Designing a Minibinder for Ferrous Iron Transport Protein A

A tyrosine stands out at one end of an exposed strand of bacterial ferrous iron transport protein A, with a partly hydrophobic helix to one side and charged residues to the other. A 77-residue minibinder meets this surface with its sheet and second helix. All structures here are modelled, and every statement about binding is a prediction drawn from them, not a measurement.

Target sequence: MKSLKESKCGETVTVQKLLGEGALKRRIMDMGITKGTSVYIRKVAPLGDPVEITVRGYELSIRKGDAENILVG

Starting binder: GESVKEVVEKIGYDDVPFERLGENTYFAQLRRPVRYEANGRVLIVPAPAIADSEEEAFRLLKEILRDRLEEFEREVQ

Predicted complex (target, then binder):
Amino acid sequence: MKSLKESKCGETVTVQKLLGEGALKRRIMDMGITKGTSVYIRKVAPLGDPVEITVRGYELSIRKGDAENILVG
Amino acid sequence: GESVKEVVEKIGYDDVPFERLGENTYFAQLRRPVRYEANGRVLIVPAPAIADSEEEAFRLLKEILRDRLEEFEREVQ
Repeated sequence: MKSLKESKCGETVTVQKLLGEGALKRRIMDMGITKGTSVYIRKVAPLGDPVEITVRGYELSIRKGDAENILVG
Repeated sequence: GESVKEVVEKIGYDDVPFERLGENTYFAQLRRPVRYEANGRVLIVPAPAIADSEEEAFRLLKEILRDRLEEFEREVQ
């Protein structure tokens, strides 16, 4: 099981688990990103840069450090 | 109508509320999603971003907005 950070551009993955707790996790869930949600990886920038995804009909940019909290399969 | 560059450039900090999610974690989203029209088609983009500062979240928000609008223009041509 890998995280969103390790996902490749062009890949579609399914959310398996959200790690962590608190406001970040709550915001991610409020955006509709929960177990079973499909996520398309639009762009993965190099060092320290964001992962750009399409999820639930919208585009989201999220830094790699936060993307590590979203486990996918 | 306005070009993608013009739309993105006019987005300022007053258009982007921030929510602090942790010590080094911020959420940004357009207060009013951008409505963009090209070739008779309409796209609405909210451009949410999560980053480690308000400045970085703002930059990522504008970057993903630009990327999506440019993609949309190519799609509808």

Edited residues always belong to the binder. Each variant is made from the parent, the best design so far, and its edits are carried forward only where stated.

1. Consider phenylalanine 27 to tyrosine, on the second strand, where the ring rests against target Arg27 and Met31. Relative to the parent, predicted affinity is neither raised nor lowered. Tyrosine keeps both contacts, and binder Thr25 gains a hydrogen bond to target Arg63. The shared aromatic ring probably does the packing.

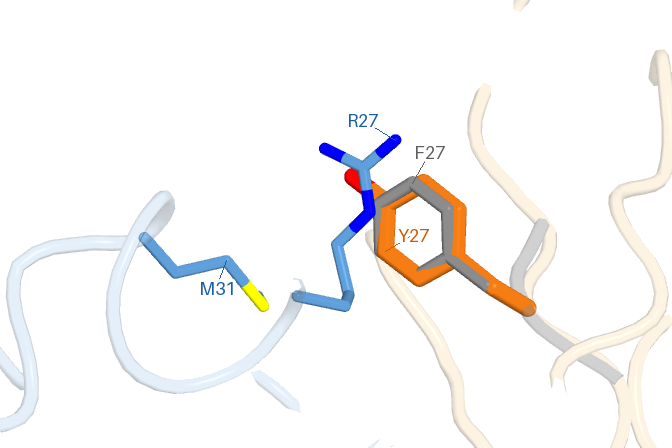
Phenylalanine 27 (gray, old) to tyrosine (orange, new), with target Arg27 and Met31 (blue). The close-ups each come from a single predicted structure, whose polar contacts are dashed; the description keeps to bonds found in a majority of the models.

2. Isoleucine 64 to methionine alters a second-helix residue touching target Glu52, Glu59, Leu60 and Ser61. Computed affinity after this edit stands below the parent's. Methionine retains only the glutamate contacts, suggesting that a flexible chain fits the target's sheet less snugly than a branched one.

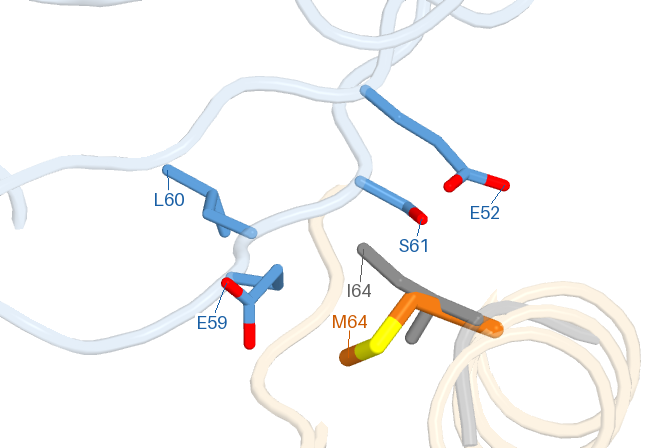
Isoleucine 64 to methionine, with target Glu52, Glu59, Leu60 and Ser61.

3. Fifth-strand Ala49 grazes target Leu60 and Ser61, while helical Glu63 pairs with target Lys43 near target Glu52. Introduce alanine 49 to valine and glutamate 63 to glycine, and the result is a large decline in predicted binding. No reliable pose emerges. Valine may crowd the paired strands, or glycine may cost both a salt bridge and helix stability.

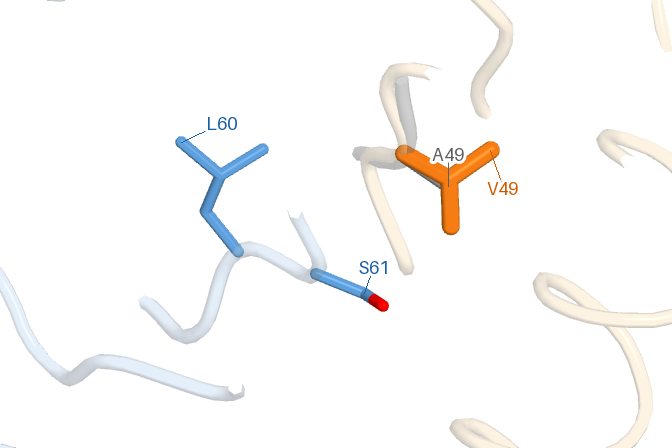
Alanine 49 to valine, with target Leu60 and Ser61.

4. Consider phenylalanine 27 to glutamate with glutamate 71 to aspartate. The ring covers target Arg27 and Met31, and the helical glutamate pairs with target Arg42. Expected affinity is greatly lowered, and the binder cannot be placed with confidence. Lost aromatic packing, a shorter acidic reach, or both could be responsible.

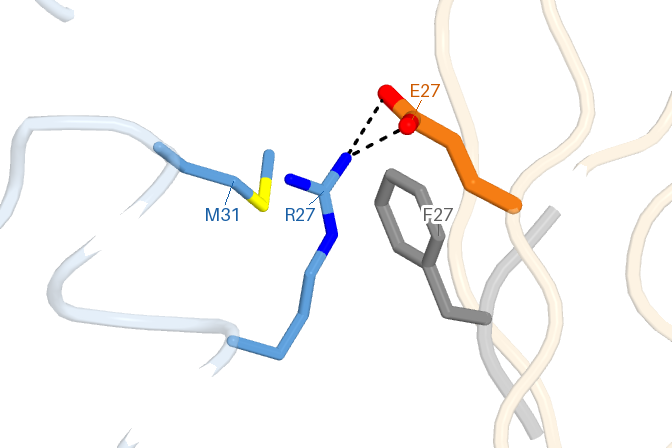
Phenylalanine 27 to glutamate, with target Arg27 and Met31.

5. Threonine 25 to alanine changes a strand residue skimming target Leu24 and Asp66; leucine 60 to tryptophan changes a helix residue against target Pro50 and Arg63. Modelled affinity afterwards stands far above the parent's. Tryptophan keeps those partners and adds target Asp49 and Ser61, while alanine only brushes target Arg63. Binder Ile50 gains contact with target Met31 but loses its backbone bond to target Arg63. The broad indole plausibly covers the target's loop better, although neither edit is tested alone. Both are carried forward.

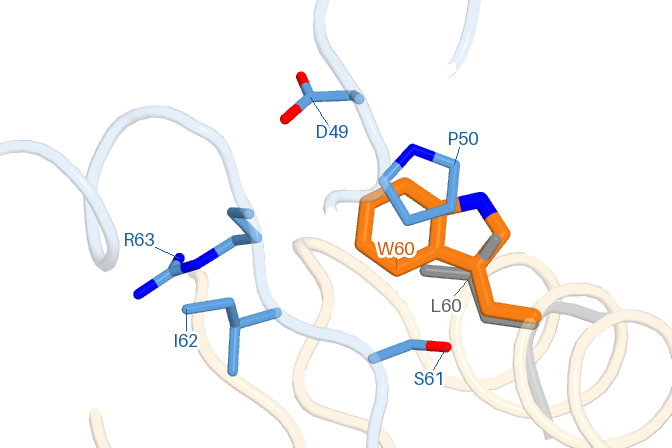
Leucine 60 to tryptophan, with target Asp49, Pro50, Ser61, Ile62 and Arg63.

6. Binder Pro46, in a loop, leans on target Tyr58, and binder Ala49 scarcely reaches target Ser61. Introduce proline 46 to lysine and alanine 49 to lysine, and predicted binding declines steeply. Without a dependable pose the cause is uncertain, but a long, charged side chain may not fit beside the paired strands.

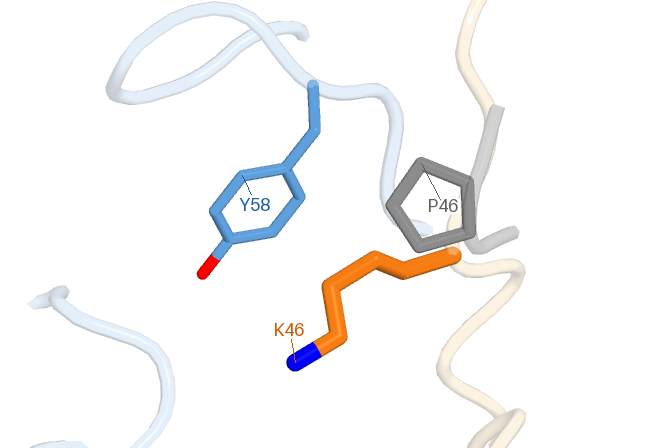
Proline 46 to lysine, with target Tyr58.

7. Consider aspartate 67 to histidine, where the second helix forms a salt bridge to target Lys43, close to target Glu52. Relative to the parent, computed affinity is sharply lowered, and no trustworthy arrangement is found. Histidine, being largely neutral, presumably cannot replace the attraction to the lysine.

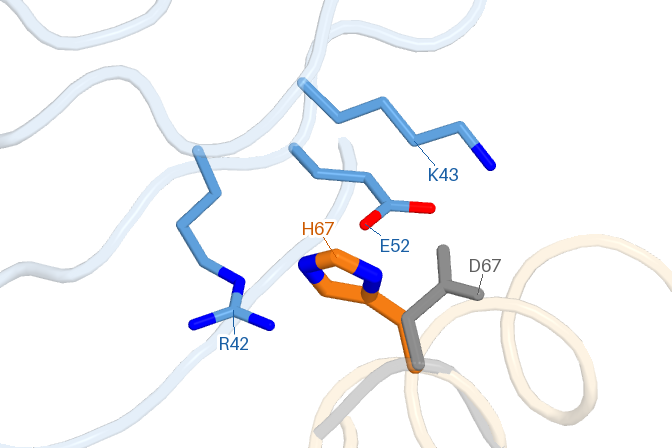
Aspartate 67 to histidine, overlaid on the parent's pose, with target Arg42, Lys43 and Glu52.

8. Leucine 21 to valine shortens a first-strand side chain lying against target Leu24 and Arg27. Predicted affinity after the edit stands below the parent's. Valine keeps both partners and adds a backbone hydrogen bond to target Leu24, so the contacts do not explain the loss.

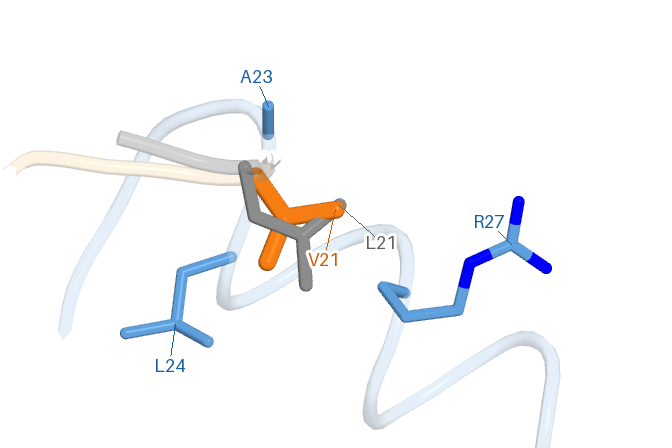
Leucine 21 to valine, with target Ala23, Leu24 and Arg27.

9. Binder Ile50, on the fifth strand, contacts target Leu24 and Met31 and bonds to the backbone of target Ser61; binder Ile64 meets target Glu52, Glu59 and Leu60. Introduce isoleucine 50 to phenylalanine and isoleucine 64 to tryptophan, and a large decline in modelled binding follows. The placement becomes uncertain, perhaps because one or both rings are too bulky.

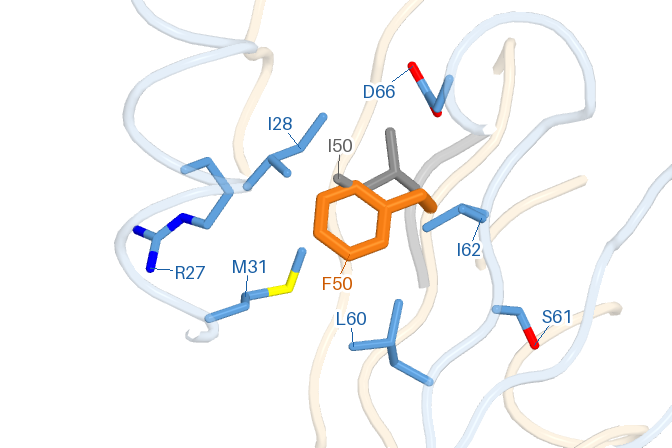
Isoleucine 50 to phenylalanine, overlaid on the parent's pose, with target Ile28, Met31, Ser61 and Ile62.

10. Consider isoleucine 50 to phenylalanine again, beside target Leu24, Met31 and Ser61, now with glutamate 71 to alanine at the salt bridge to target Arg42. Expected affinity is much lowered, with no convincing complex. Suspicion falls on the recurring phenylalanine, though its companion edit could explain each result.

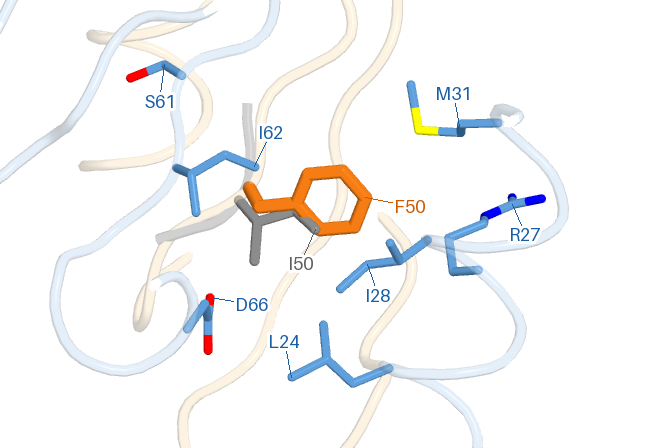
Isoleucine 50 to phenylalanine, with target Leu24, Ile28, Met31, Ser61 and Ile62.

11. Aspartate 67 to tryptophan replaces the partner of target Lys43. Computed affinity afterwards stands far below the parent's. Tryptophan merely grazes target Glu52, and the salt bridge is gone. Together with the histidine variant, this suggests that negative charge matters here despite the neighbouring glutamate.

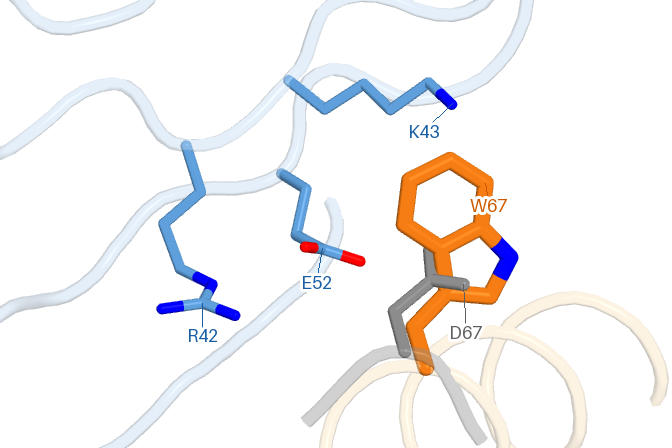
Aspartate 67 to tryptophan, with target Arg42, Lys43 and Glu52.

12. Binder Pro48, on the fifth strand, touches target Met31, Tyr58 and Leu60 and shares a backbone hydrogen bond with target Ser61. Introduce proline 48 to lysine, and the result is a large improvement in predicted binding. Lysine gives up only the leucine contact, and both it and binder Pro46 now bond to the backbone of target Glu59. Binder Ile50 and Trp60 also reach target Ile62. Proline lacks an amide hydrogen, so supplying one probably extends the strand pairing. The edit is carried forward.

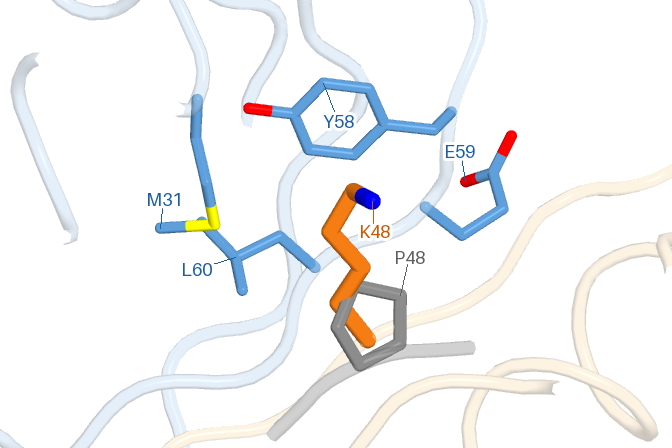
Proline 48 to lysine, with target Met31, Tyr58, Glu59 and Leu60.

13. Consider glutamate 19 to methionine and alanine 47 to serine, at strand residues that respectively pair with target Arg27 and skim target Glu59. Modelled affinity is essentially unchanged from the parent's. Each new side chain only brushes the same partner, implying that the lost salt bridge contributes little, unless serine compensates.

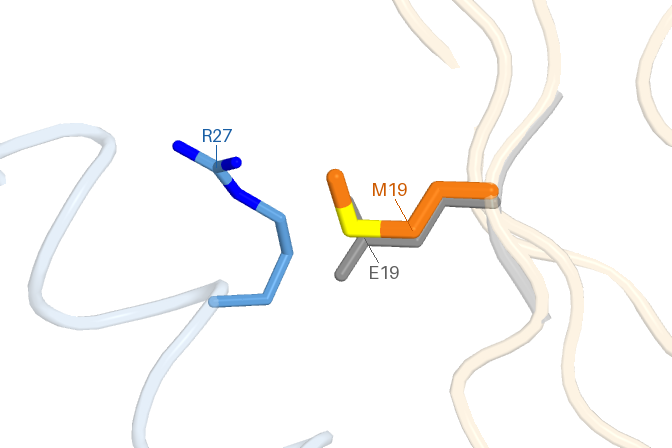
Glutamate 19 to methionine, with target Arg27.

14. Alanine 51 to tryptophan alters a fifth-strand residue in faint contact with target Arg63, and glutamate 63 to histidine replaces an acid near target Glu52. Expected affinity after these edits stands below the parent's. The new tryptophan contacts target Asp49, Pro50, Ile62 and Arg63 and hydrogen-bonds to target Ser61, while histidine bonds to target Glu52. However, binder Trp60 loses target Asp49, Ser61 and Ile62, so the two indoles may compete for one patch.

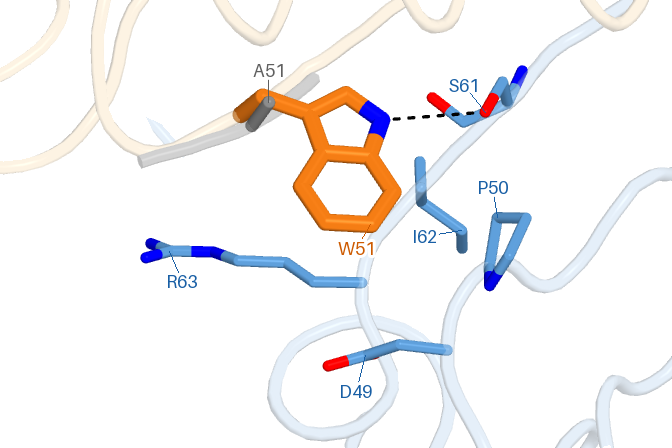
Alanine 51 to tryptophan, with target Asp49, Pro50, Ser61, Ile62 and Arg63.

15. Binder Lys48 lies against target Met31 and Tyr58, and binder Ile64 against target Glu52, Glu59 and Leu60. Introduce lysine 48 to leucine and isoleucine 64 to phenylalanine, and predicted binding declines greatly. Leucine preserves the backbone bonds but loses target Met31, phenylalanine adds target Arg42, Ile53 and Ser61, and binder Trp60 leaves target Ile62. The added contacts may reflect crowding, though the two edits cannot be separated.

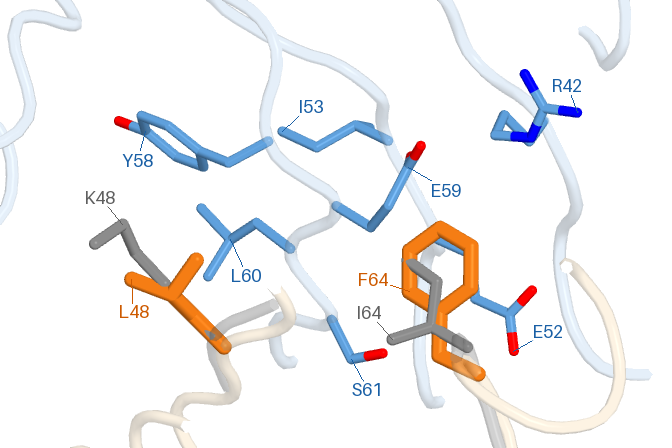
Lysine 48 to leucine and isoleucine 64 to phenylalanine, with target Arg42, Glu52, Tyr58, Glu59 and Leu60.

16. Consider proline 46 to glutamine and lysine 48 to methionine. Both original residues touch target Tyr58 and bond to its strand, and lysine also meets target Met31. Computed affinity stays about level with the parent's. These contacts all persist, although binder Trp60 loses target Ile62. Position 48 therefore seems to depend more on its backbone and a long, unbranched side chain than on charge.

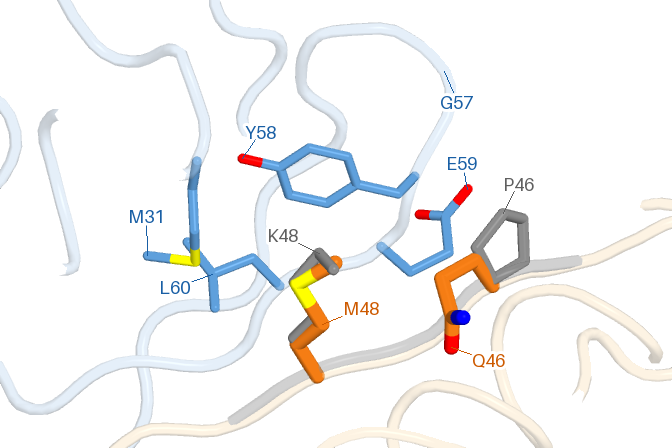
Proline 46 to glutamine and lysine 48 to methionine, with target Met31, Tyr58 and Glu59.

The best design is variant 12, which combines threonine 25 to alanine, proline 48 to lysine and leucine 60 to tryptophan. It is predicted to bind far better than the starting binder, through a confidently modelled interface.

Final binder: GESVKEVVEKIGYDDVPFERLGENAYFAQLRRPVRYEANGRVLIVPAKAIADSEEEAFRWLKEILRDRLEEFEREVQ

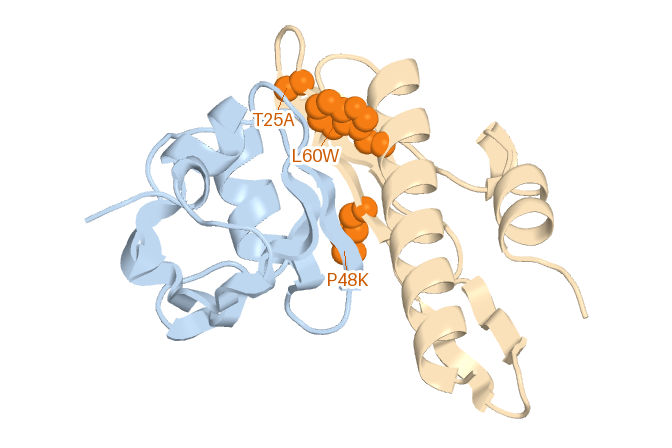
The final complex, with the target pale blue, the binder pale orange and side chains that differ from the start as orange spheres.

The predictions favor a binder that extends the target's sheet, with positions 46, 48 and 50 bonding to the backbone of target Glu59 and Ser61. Position 48 appears to need an amide hydrogen and a chain, such as lysine or methionine, that spans target Met31 and Tyr58. Around this pairing, the favored binder has leucine at 21 and an aromatic ring at 27 against the target's helix, isoleucines at 50 and 64, and tryptophan at 60 over target Pro50. Binder Asp67 supplies the charge opposite target Lys43, and binder Glu71, never edited alone, pairs with target Arg42.

The predictions argue against proline at 48, valine at 21, methionine at 64 and loss of the acid at 67. Less certainly, since the evidence comes from paired edits, they also discourage larger residues at 49, aromatic rings at 50 or 64, an acid at 27, glycine at 63 and a competing tryptophan at 51.